# A nanobody against bacterial holo-[acyl-carrier-protein] synthase

The binder covers a largely helical surface of bacterial holo-[acyl-carrier-protein] synthase, where a small nonpolar patch lies among polar and charged side chains. It is a nanobody, and it meets this surface with its framework and its three binding loops, CDR1, CDR2 and CDR3. All structures and binding effects here are computed, not measured.

Target sequence: MNFIGHGIDLVACERIRVILEKEGSPFEARVFTPAEIAYCRRKKDPVPHFAARFAAKEAYGKAMGVGLGASGDLLEVEVVHDEKGAPHLRLAGRAKELLEAAGGRAVLSLSHDGAFATASVIIFGA

Starting binder: QVQLQESGGGVVGPGGSLRLACAFSGRIDGIEFIAWFRQTPGEERDFVAAIRWIGGRTSYGDFVEGRFTITRDNAKNTVNLQMNFLKPEDTADYYCAAYVYLGGGPSEYYWGQGTQVTVSS

The predicted pose of the binder on its target:
């Protein structure tokens, strides 16, 4: 198993809260997939969950070494959950193509506590 | 406000197919995406699929596993859900929803009445 890359990102929940409350859906819809929105909006306080997903998308870009800047790139990196509730990444478009070209598999860990959310992405090759 | 009406629900055997339609009319300003959700008694609504209003990018829930396809038919003003390889676990009330941003606050879902899908074992 070959190590390819590692990314970590830390996101202040209040930054996400301010953006979501003042600017509304353009940020939300530009950054998060409908599936992610549905998951987050089901929570009593959706903000830490949005922050964690934002962190996951940024961490993926850092792990690949290419960065994710455009809103379309962020939509290609989706946080999903298996039947046990464990989070995973589902990739589409260019993000998927880059991972496959590297022969890689991405592993995700998320956490949020209080004012912050964080994500760690590790990419392994065969 | 946008008006949504589901149709196409029914009873089918395992492995069968159904095609749901969500007819939309009324005020369509600010629609971000049209989505399908499903709900079994005593459970929260689960996300099934969505299609973005602009650009048509699609999104699917994990349990779909390539079995469902969401499309938009501009000629009929519908958003359709083609459901193939149906399983008893897919039995639920299926709801169409529009996710709408009108400015000045968070986006909101506007819901249809639902259509029942039953997959008999």
């Amino acid at each position: 198993m070959n190590f390819i890359g590692h990314g970590i990102d830390l996101v202040a929940c209040e930054r996400i809260r301010v953006i979501l409350e003042k600017e509304g859906s353009p940020f939300e819809a530009r950054v998060f997939t409908p599936a992610e929105i549905a998951y987050c909006r089901r929570k009593k306080d959706p903000v830490p969950h949005f922050a964690a997903r934002f962190a996951a998308k940024e961490a993926y870009g850092k792990a690949m070494g290419v960065g994710l800047g455009a809103s379309g790139d962020l939509l290609e990196v989706e946080v999903v959950h298996d039947e046990k509730g464990a989070p995973h990444l589902r990739l589409a478009g260019r993000a998927k193509e880059l991972l496959e070209a590297a022969g890689g598999r991405a592993v995700l860990s998320l956490s949020h506590d209080g004012a912050f959310a964080t994500a760690s992405v590790i990419i392994f090759g065969a | 406000q946008v008006q949504l009406q589901e149709s196409g629900g029914g009873v089918v055997g395992p492995g069968g197919s159904l095609r749901l339609a969500c007819a939309f009319s009324g005020r369509i300003d600010g629609i971000e995406f049209i989505a399908w959700f499903r709900q079994t008694p005593g459970e929260e609504r689960d996300f099934v699929a969505a299609i973005r209003w602009i650009g048509g990018r699609t999104s699917y829930g994990d349990f779909v596993e390539g079995r469902f396809t969401i499309t938009r038919d501009n000629a009929k003003n519908t958003v359709n859900l083609q459901m193939n390889f149906l399983k008893p676990e897919d039995t639920a009330d299926y709801y169409c929803a529009a996710y709408v941003y009108l400015g000045g606050g968070p986006s909101e879902y506007y819901w249809g009445q639902g259509t029942q899908v039953t997959v008999s074992s």

Numbering runs sequentially along each chain and follows no antibody scheme. Each variant is made from the parent, meaning the best design so far, and compared with it. Substitutions carry forward only when a variant becomes the parent.

## The loops around target Ser25, Glu28 and Pro34

Is the predicted effect of F33Y/Y101D on affinity enhancing, neutral or detrimental?

Result: Strongly detrimental. In the parent, binder Phe33 in CDR1 rests on target Pro34, while Tyr101 in CDR3 covers target Gly24, Ser25 and Pro26 and hydrogen-bonds to the Glu23 backbone. The variant has no reliable placement. A short, charged aspartate probably replaces that ring poorly, though either substitution could be responsible.

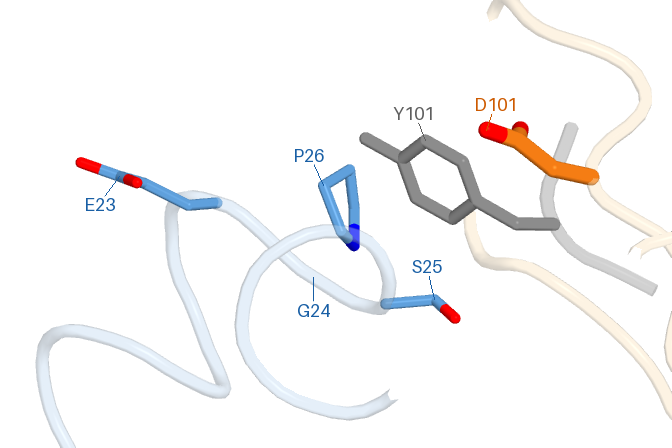
Y101D is laid onto the parent's pose near target Gly24, Ser25 and Pro26, with the old side chain gray, the new one orange and target residues blue. Each close-up shows one of several predicted models, with close polar atoms joined by dashes; the discussion ignores those that don't recur across predictions.

Should the R52G/S59R/S107T variant bind the target worse than the parent?

Result: Yes, it is predicted to bind far worse. Binder Arg52 and Ser59, in CDR2, originally meet the target's Ala29 backbone and Pro34, respectively, and Ser107 in CDR3 hydrogen-bonds to target Ser25. With all three changed and no dependable model of the complex, the cause stays open.

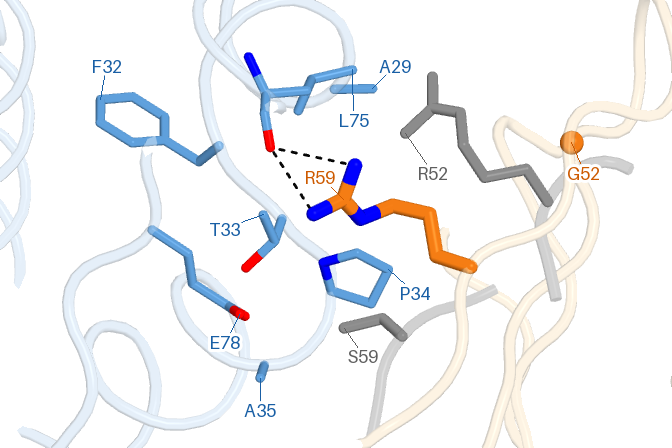
S59R and R52G appear with target Ala29, Pro34 and Leu75.

Weaker or stronger: the binder with R57Q/Y99G/Y109D?

Result: Much weaker, by prediction. The parent's Tyr99, in CDR3, hydrogen-bonds to target Glu28 and lies against Glu28 and Ile37, whereas binder Arg57 and Tyr109 only graze the target. Losing the Tyr99 side chain is a plausible cause, but it is not isolated, and the new contacts are uncertain.

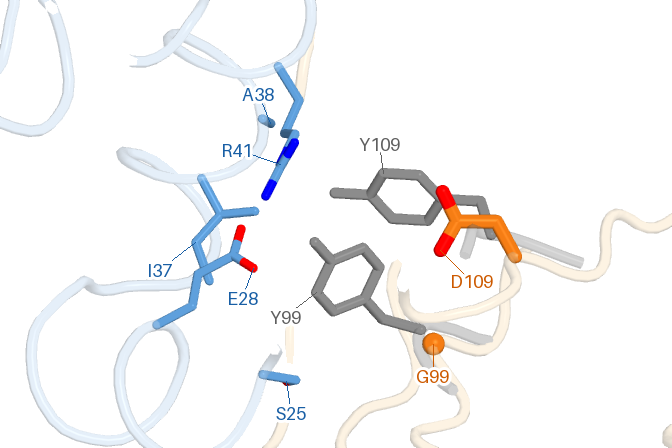
Y99G and Y109D are laid onto the parent's pose beside target Glu28, Ile37 and Ala38.

Does S107G enhance modelled affinity, leave it alone or reduce it?

Result: It reduces it sharply. Binder Ser107 hydrogen-bonds to target Ser25 in the parent, and the variant finds no convincing fit. The missing bond need not be the reason: glycine also removes the side-chain carbon and frees the backbone, which may unsettle CDR3.

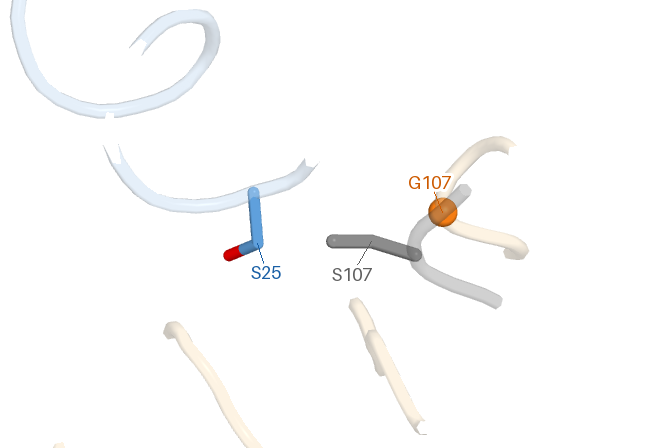
S107G is shown beside target Ser25.

Is F33Y/P106I expected to bind worse than the parent?

Result: Yes, far worse. Binder Phe33 touches target Pro34, while Pro106 in CDR3 has no lasting target contact. The variant cannot be placed with confidence. An added hydroxyl may suit the nonpolar patch poorly, or isoleucine may alter the loop.

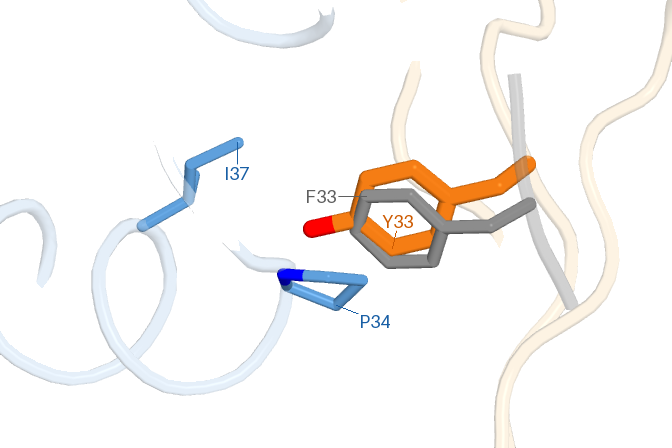
F33Y is shown with target Pro34 and Ile37.

Does Y99M/Y101F make predicted binding weaker or stronger?

Result: Much weaker. In the parent, these CDR3 tyrosines hydrogen-bond to target Glu28 and the Glu23 backbone, respectively. Both replacements remain hydrophobic but lack a hydroxyl, and methionine also gives up the ring. No trustworthy complex emerges to show which loss matters more.

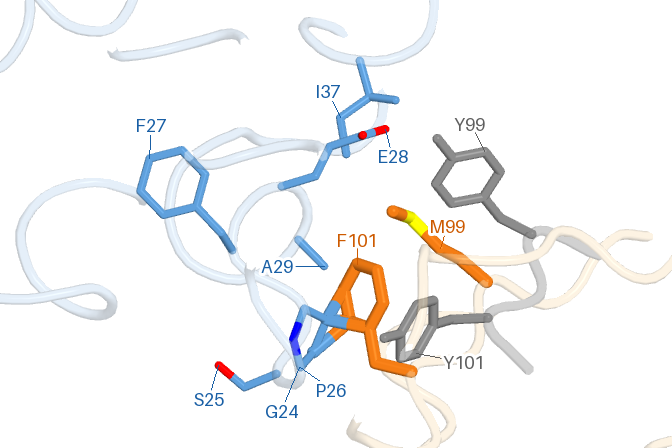
Y101F and Y99M appear with target Gly24, Ser25, Glu28 and Ile37.

Is Y99F alone enhancing, neutral or detrimental for computed affinity?

Result: Severely detrimental. Phenylalanine keeps the ring that binder Tyr99 lays against target Glu28 and Ile37, yet the variant has no reliable pose. Only the hydroxyl is removed, which suggests that its hydrogen bond to the Glu28 carboxylate anchors this part of the interface.

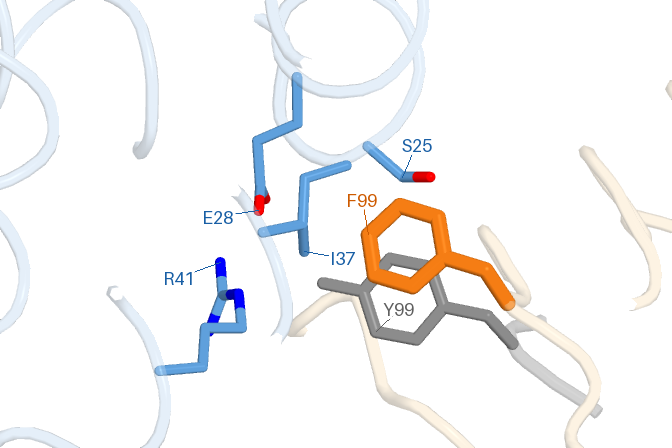
Y99F is shown among target Glu28, Ile37 and Arg41.

Should R52Y bind the target worse than the parent?

Result: No, it is predicted to bind better, and it becomes the parent. Binder Tyr52 retains the arginine's hydrogen bond to the target's Ala29 backbone and adds packing against Pro34. Nearby, binder Phe33 reaches target Ile37, and binder Arg57 gains a salt bridge with Asp73 and contact with Leu75. Tyrosine probably suits this spot because it combines a hydrogen-bond donor with a flat face for the proline ring.

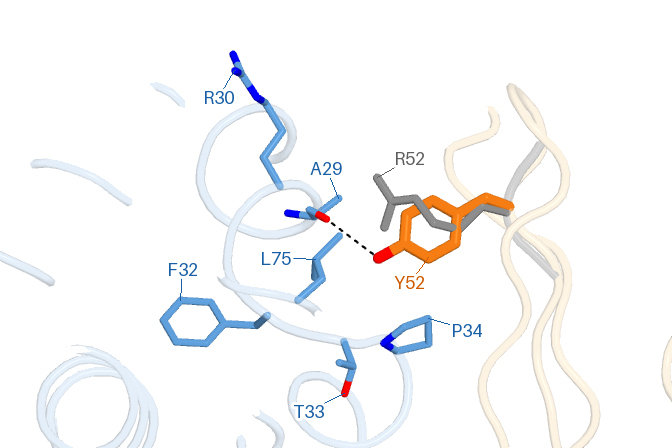
R52Y is shown with target Ala29, Pro34 and Leu75.

## The patch at target Ile37 and its rim

Weaker or stronger: the binder with F33V?

Result: Far weaker in the prediction. The parent's Phe33 now spans target Pro34 and Ile37, while the variant's placement is uncertain. Valine is also nonpolar, but it is probably too short to cover the same surface.

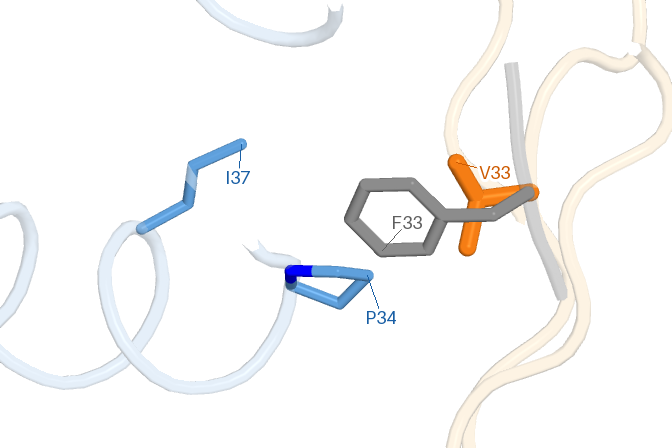
F33V is laid onto the parent's pose next to target Pro34 and Ile37.

Is R57K/Y109F predicted to be enhancing, neutral or detrimental?

Result: Detrimental. In CDR2, Lys57 keeps the positive charge but loses the arginine's contacts with target Asp73 and Leu75. In CDR3, Phe109 settles against target Ile37 and Ala38, which tyrosine only skims. Despite some added packing elsewhere, binder Phe47 loses target Ala38, and Tyr52 loses its bond to Ala29. These losses seem to outweigh the gains, although neither substitution is tested alone.

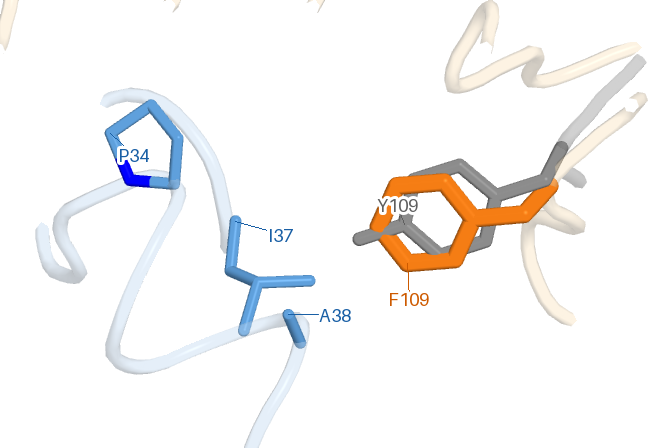
Y109F appears with target Pro34, Ile37 and Ala38.

Would S107A be expected to bind worse than the parent?

Result: No, about the same, so the parent stays. Binder Ala107 gives up the hydrogen bond to target Ser25 and only brushes that residue. The bond therefore looks dispensable. The contrast with glycine suggests that a small side chain helps hold the loop's shape, though the two variants have different parents.

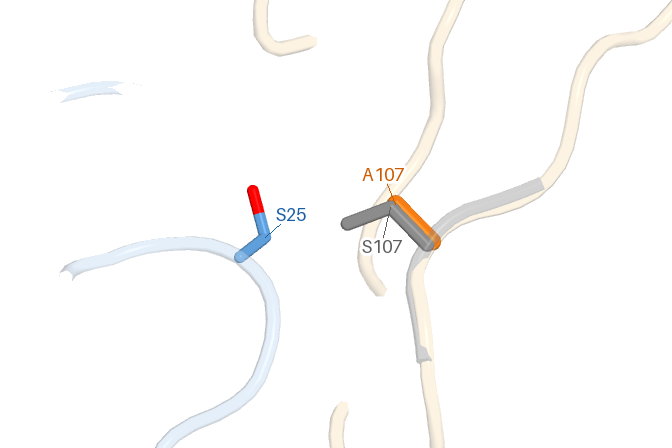
S107A is shown next to target Ser25.

Is modelled binding weaker or stronger with Y101K/Y109I?

Result: Much weaker. The parent's Tyr101 lies across target Gly24, Ser25 and Pro26, and its Tyr109 lightly touches the nonpolar patch. The variant yields no dependable complex. Flexible lysine may be a poor substitute for a flat ring, but the isoleucine could also contribute.

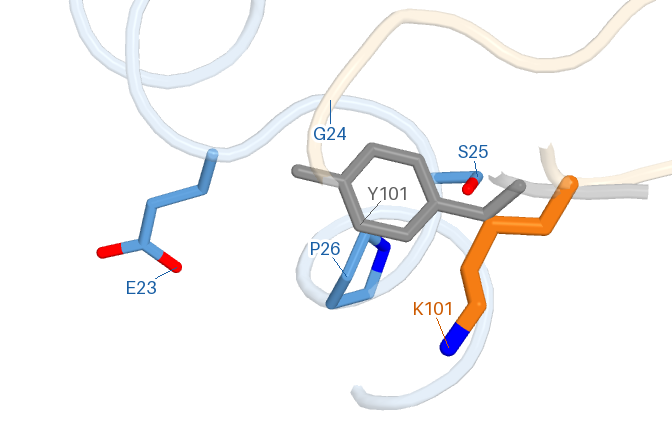
Y101K is shown with target Gly24, Ser25 and Pro26.

How does E32D/P106K/S107A affect predicted affinity: is it enhancing, neutral or detrimental?

Result: Enhancing, and all three substitutions carry forward. In CDR1, Glu32 hydrogen-bonds to target Ser25 and contacts Ala29, whereas the shorter Asp32 only grazes Ser25. Binder Lys106, like the proline, hardly meets target Arg41, while Ala107 trades the Ser25 bond for packing against Arg41.

Elsewhere, binder Arg57 takes over the bond to the target's Ala29 backbone from Tyr52, which now leans on that residue. Binder Asp62 adds packing with target Arg90, while Phe33 and Phe47 lose target Ile37 and Ala38, respectively. Since S107A alone is neutral, the gain probably needs at least one of the other substitutions, but the contacts offer no simple explanation.

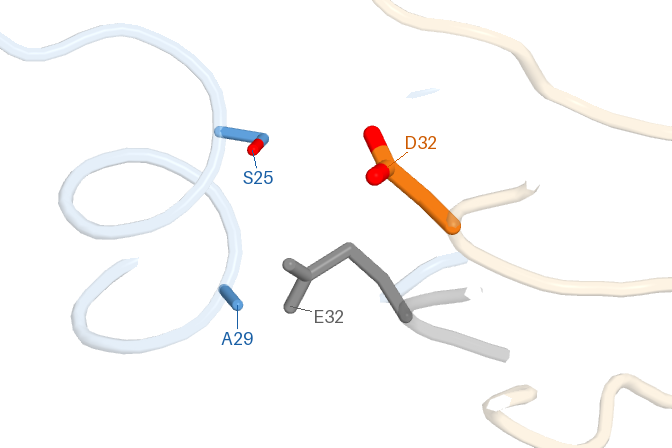
E32D appears beside target Ser25 and Ala29.

## The helix from target Pro34 to Arg42

Should S59L bind the target worse than the parent?

Result: Yes, the prediction is worse. Binder Ser59 fits against target Pro34, but the larger leucine makes only glancing contact with Pro34 and Leu75. CDR1 gains some packing, yet binder Tyr52 loses Pro34, and binder Arg45 and Arg57 lose hydrogen bonds to target Arg42 and Ala29. The extra bulk may shift how the binder sits.

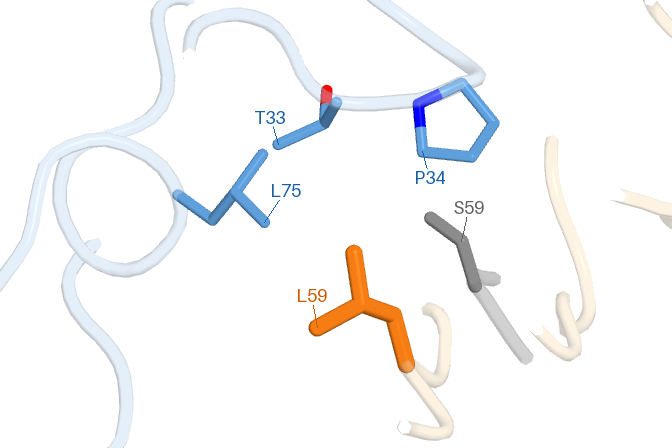
S59L is shown with target Thr33, Pro34 and Leu75.

Weaker or stronger: the binder with F33H/Y101T/G105E?

Result: Far weaker, as computed. In the parent, Phe33 meets target Pro34, Tyr101 covers Gly24 and Ser25 and bonds to the Leu20 backbone, and the backbone of binder Gly105 bonds to target Arg41. The variant has no credible placement. A more polar ring, a lost ring or a less flexible CDR3 backbone could each be responsible.

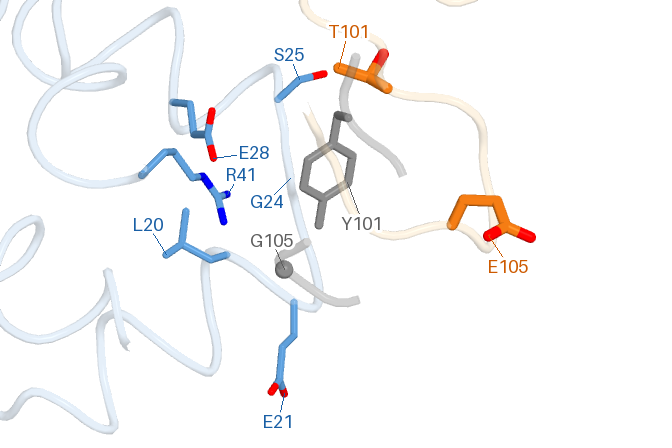
Y101T and G105E are laid onto the parent's pose near target Leu20, Gly24, Ser25 and Arg41.

Is the expected effect of F33W/Y109F enhancing, neutral or detrimental?

Result: Enhancing, and the variant becomes the parent. Binder Trp33 keeps the contact with target Pro34 and extends to Ile37, while Phe109 rests on target Ala38 just as the parent's tyrosine does. The broader tryptophan ring plausibly covers more nonpolar surface. Y109F has now appeared in both a worse and a better variant, so its own share is unresolved.

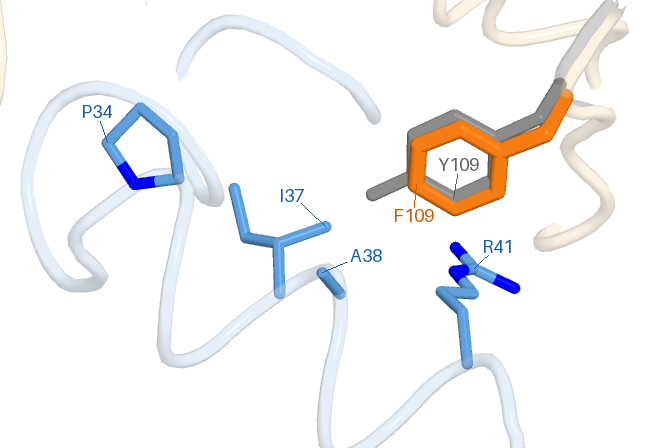
Y109F is shown among target Pro34, Ile37, Ala38 and Arg41.

Is Y99E/G104A predicted to bind worse than the parent?

Result: Yes, far worse. Binder Tyr99 now hydrogen-bonds to target Glu28 and Arg41 and nestles against both and Ile37, whereas binder Gly104 just brushes target Glu21. The variant's contacts cannot be read reliably. Glutamate removes the ring and may repel Glu28, although an effect of alanine on the loop cannot be excluded.

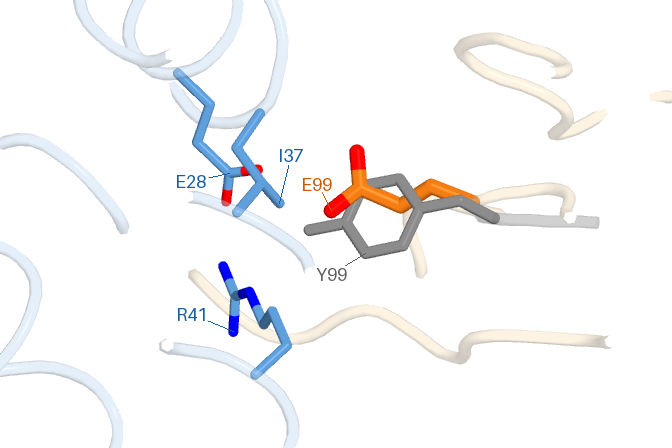
Y99E appears with target Glu28, Ile37 and Arg41.

## The whole interface

The best design carries E32D/F33W/R52Y/P106K/S107A/Y109F. It is predicted to bind far better than the starting binder, and its interface is modelled with confidence.

Final binder: QVQLQESGGGVVGPGGSLRLACAFSGRIDGIDWIAWFRQTPGEERDFVAAIYWIGGRTSYGDFVEGRFTITRDNAKNTVNLQMNFLKPEDTADYYCAAYVYLGGGKAEFYWGQGTQVTVSS

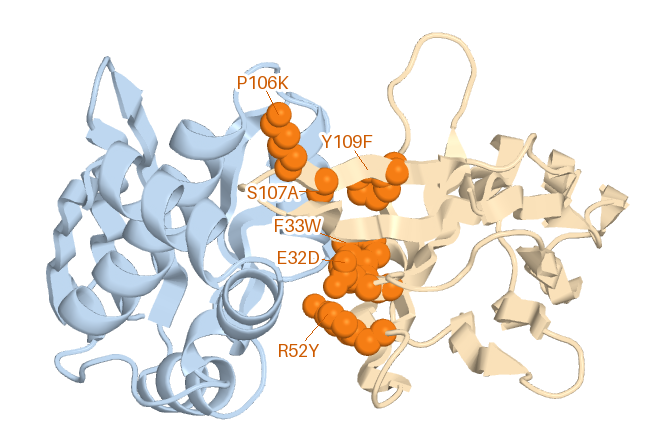
The final complex shows the target in pale blue and the binder in pale orange, with side chains that differ from the start as orange spheres.

What does this target want from a binder?

The predictions favor aromatic cover for the target's Pro34, Ile37 and Ala38. Binder Trp33, Tyr52 and Phe109 supply it, though only the benefit of Tyr52 is isolated. Framework Phe37 and Phe47 add to that cover, and binder Glu44 and Asp62 form salt bridges with target Arg42 and Arg90, but these four positions are untested.

In CDR3, the predictions favor tyrosine at 99, with its hydroxyl available to target Glu28. They also support keeping Tyr101 over target Gly24 and Ser25, although it is only ever replaced alongside other residues. Small side chains suit binder positions 59 (serine) and 107 (alanine or serine), and arginine appears preferable at 57. Binder Asp32, which hydrogen-bonds to target Ser25 in the final model, and Lys106 are supported only as part of a group.

The clearest things to avoid, on these predictions, are removing the hydroxyl at binder position 99, shrinking 33 to valine, enlarging 59 to leucine and placing glycine at 107.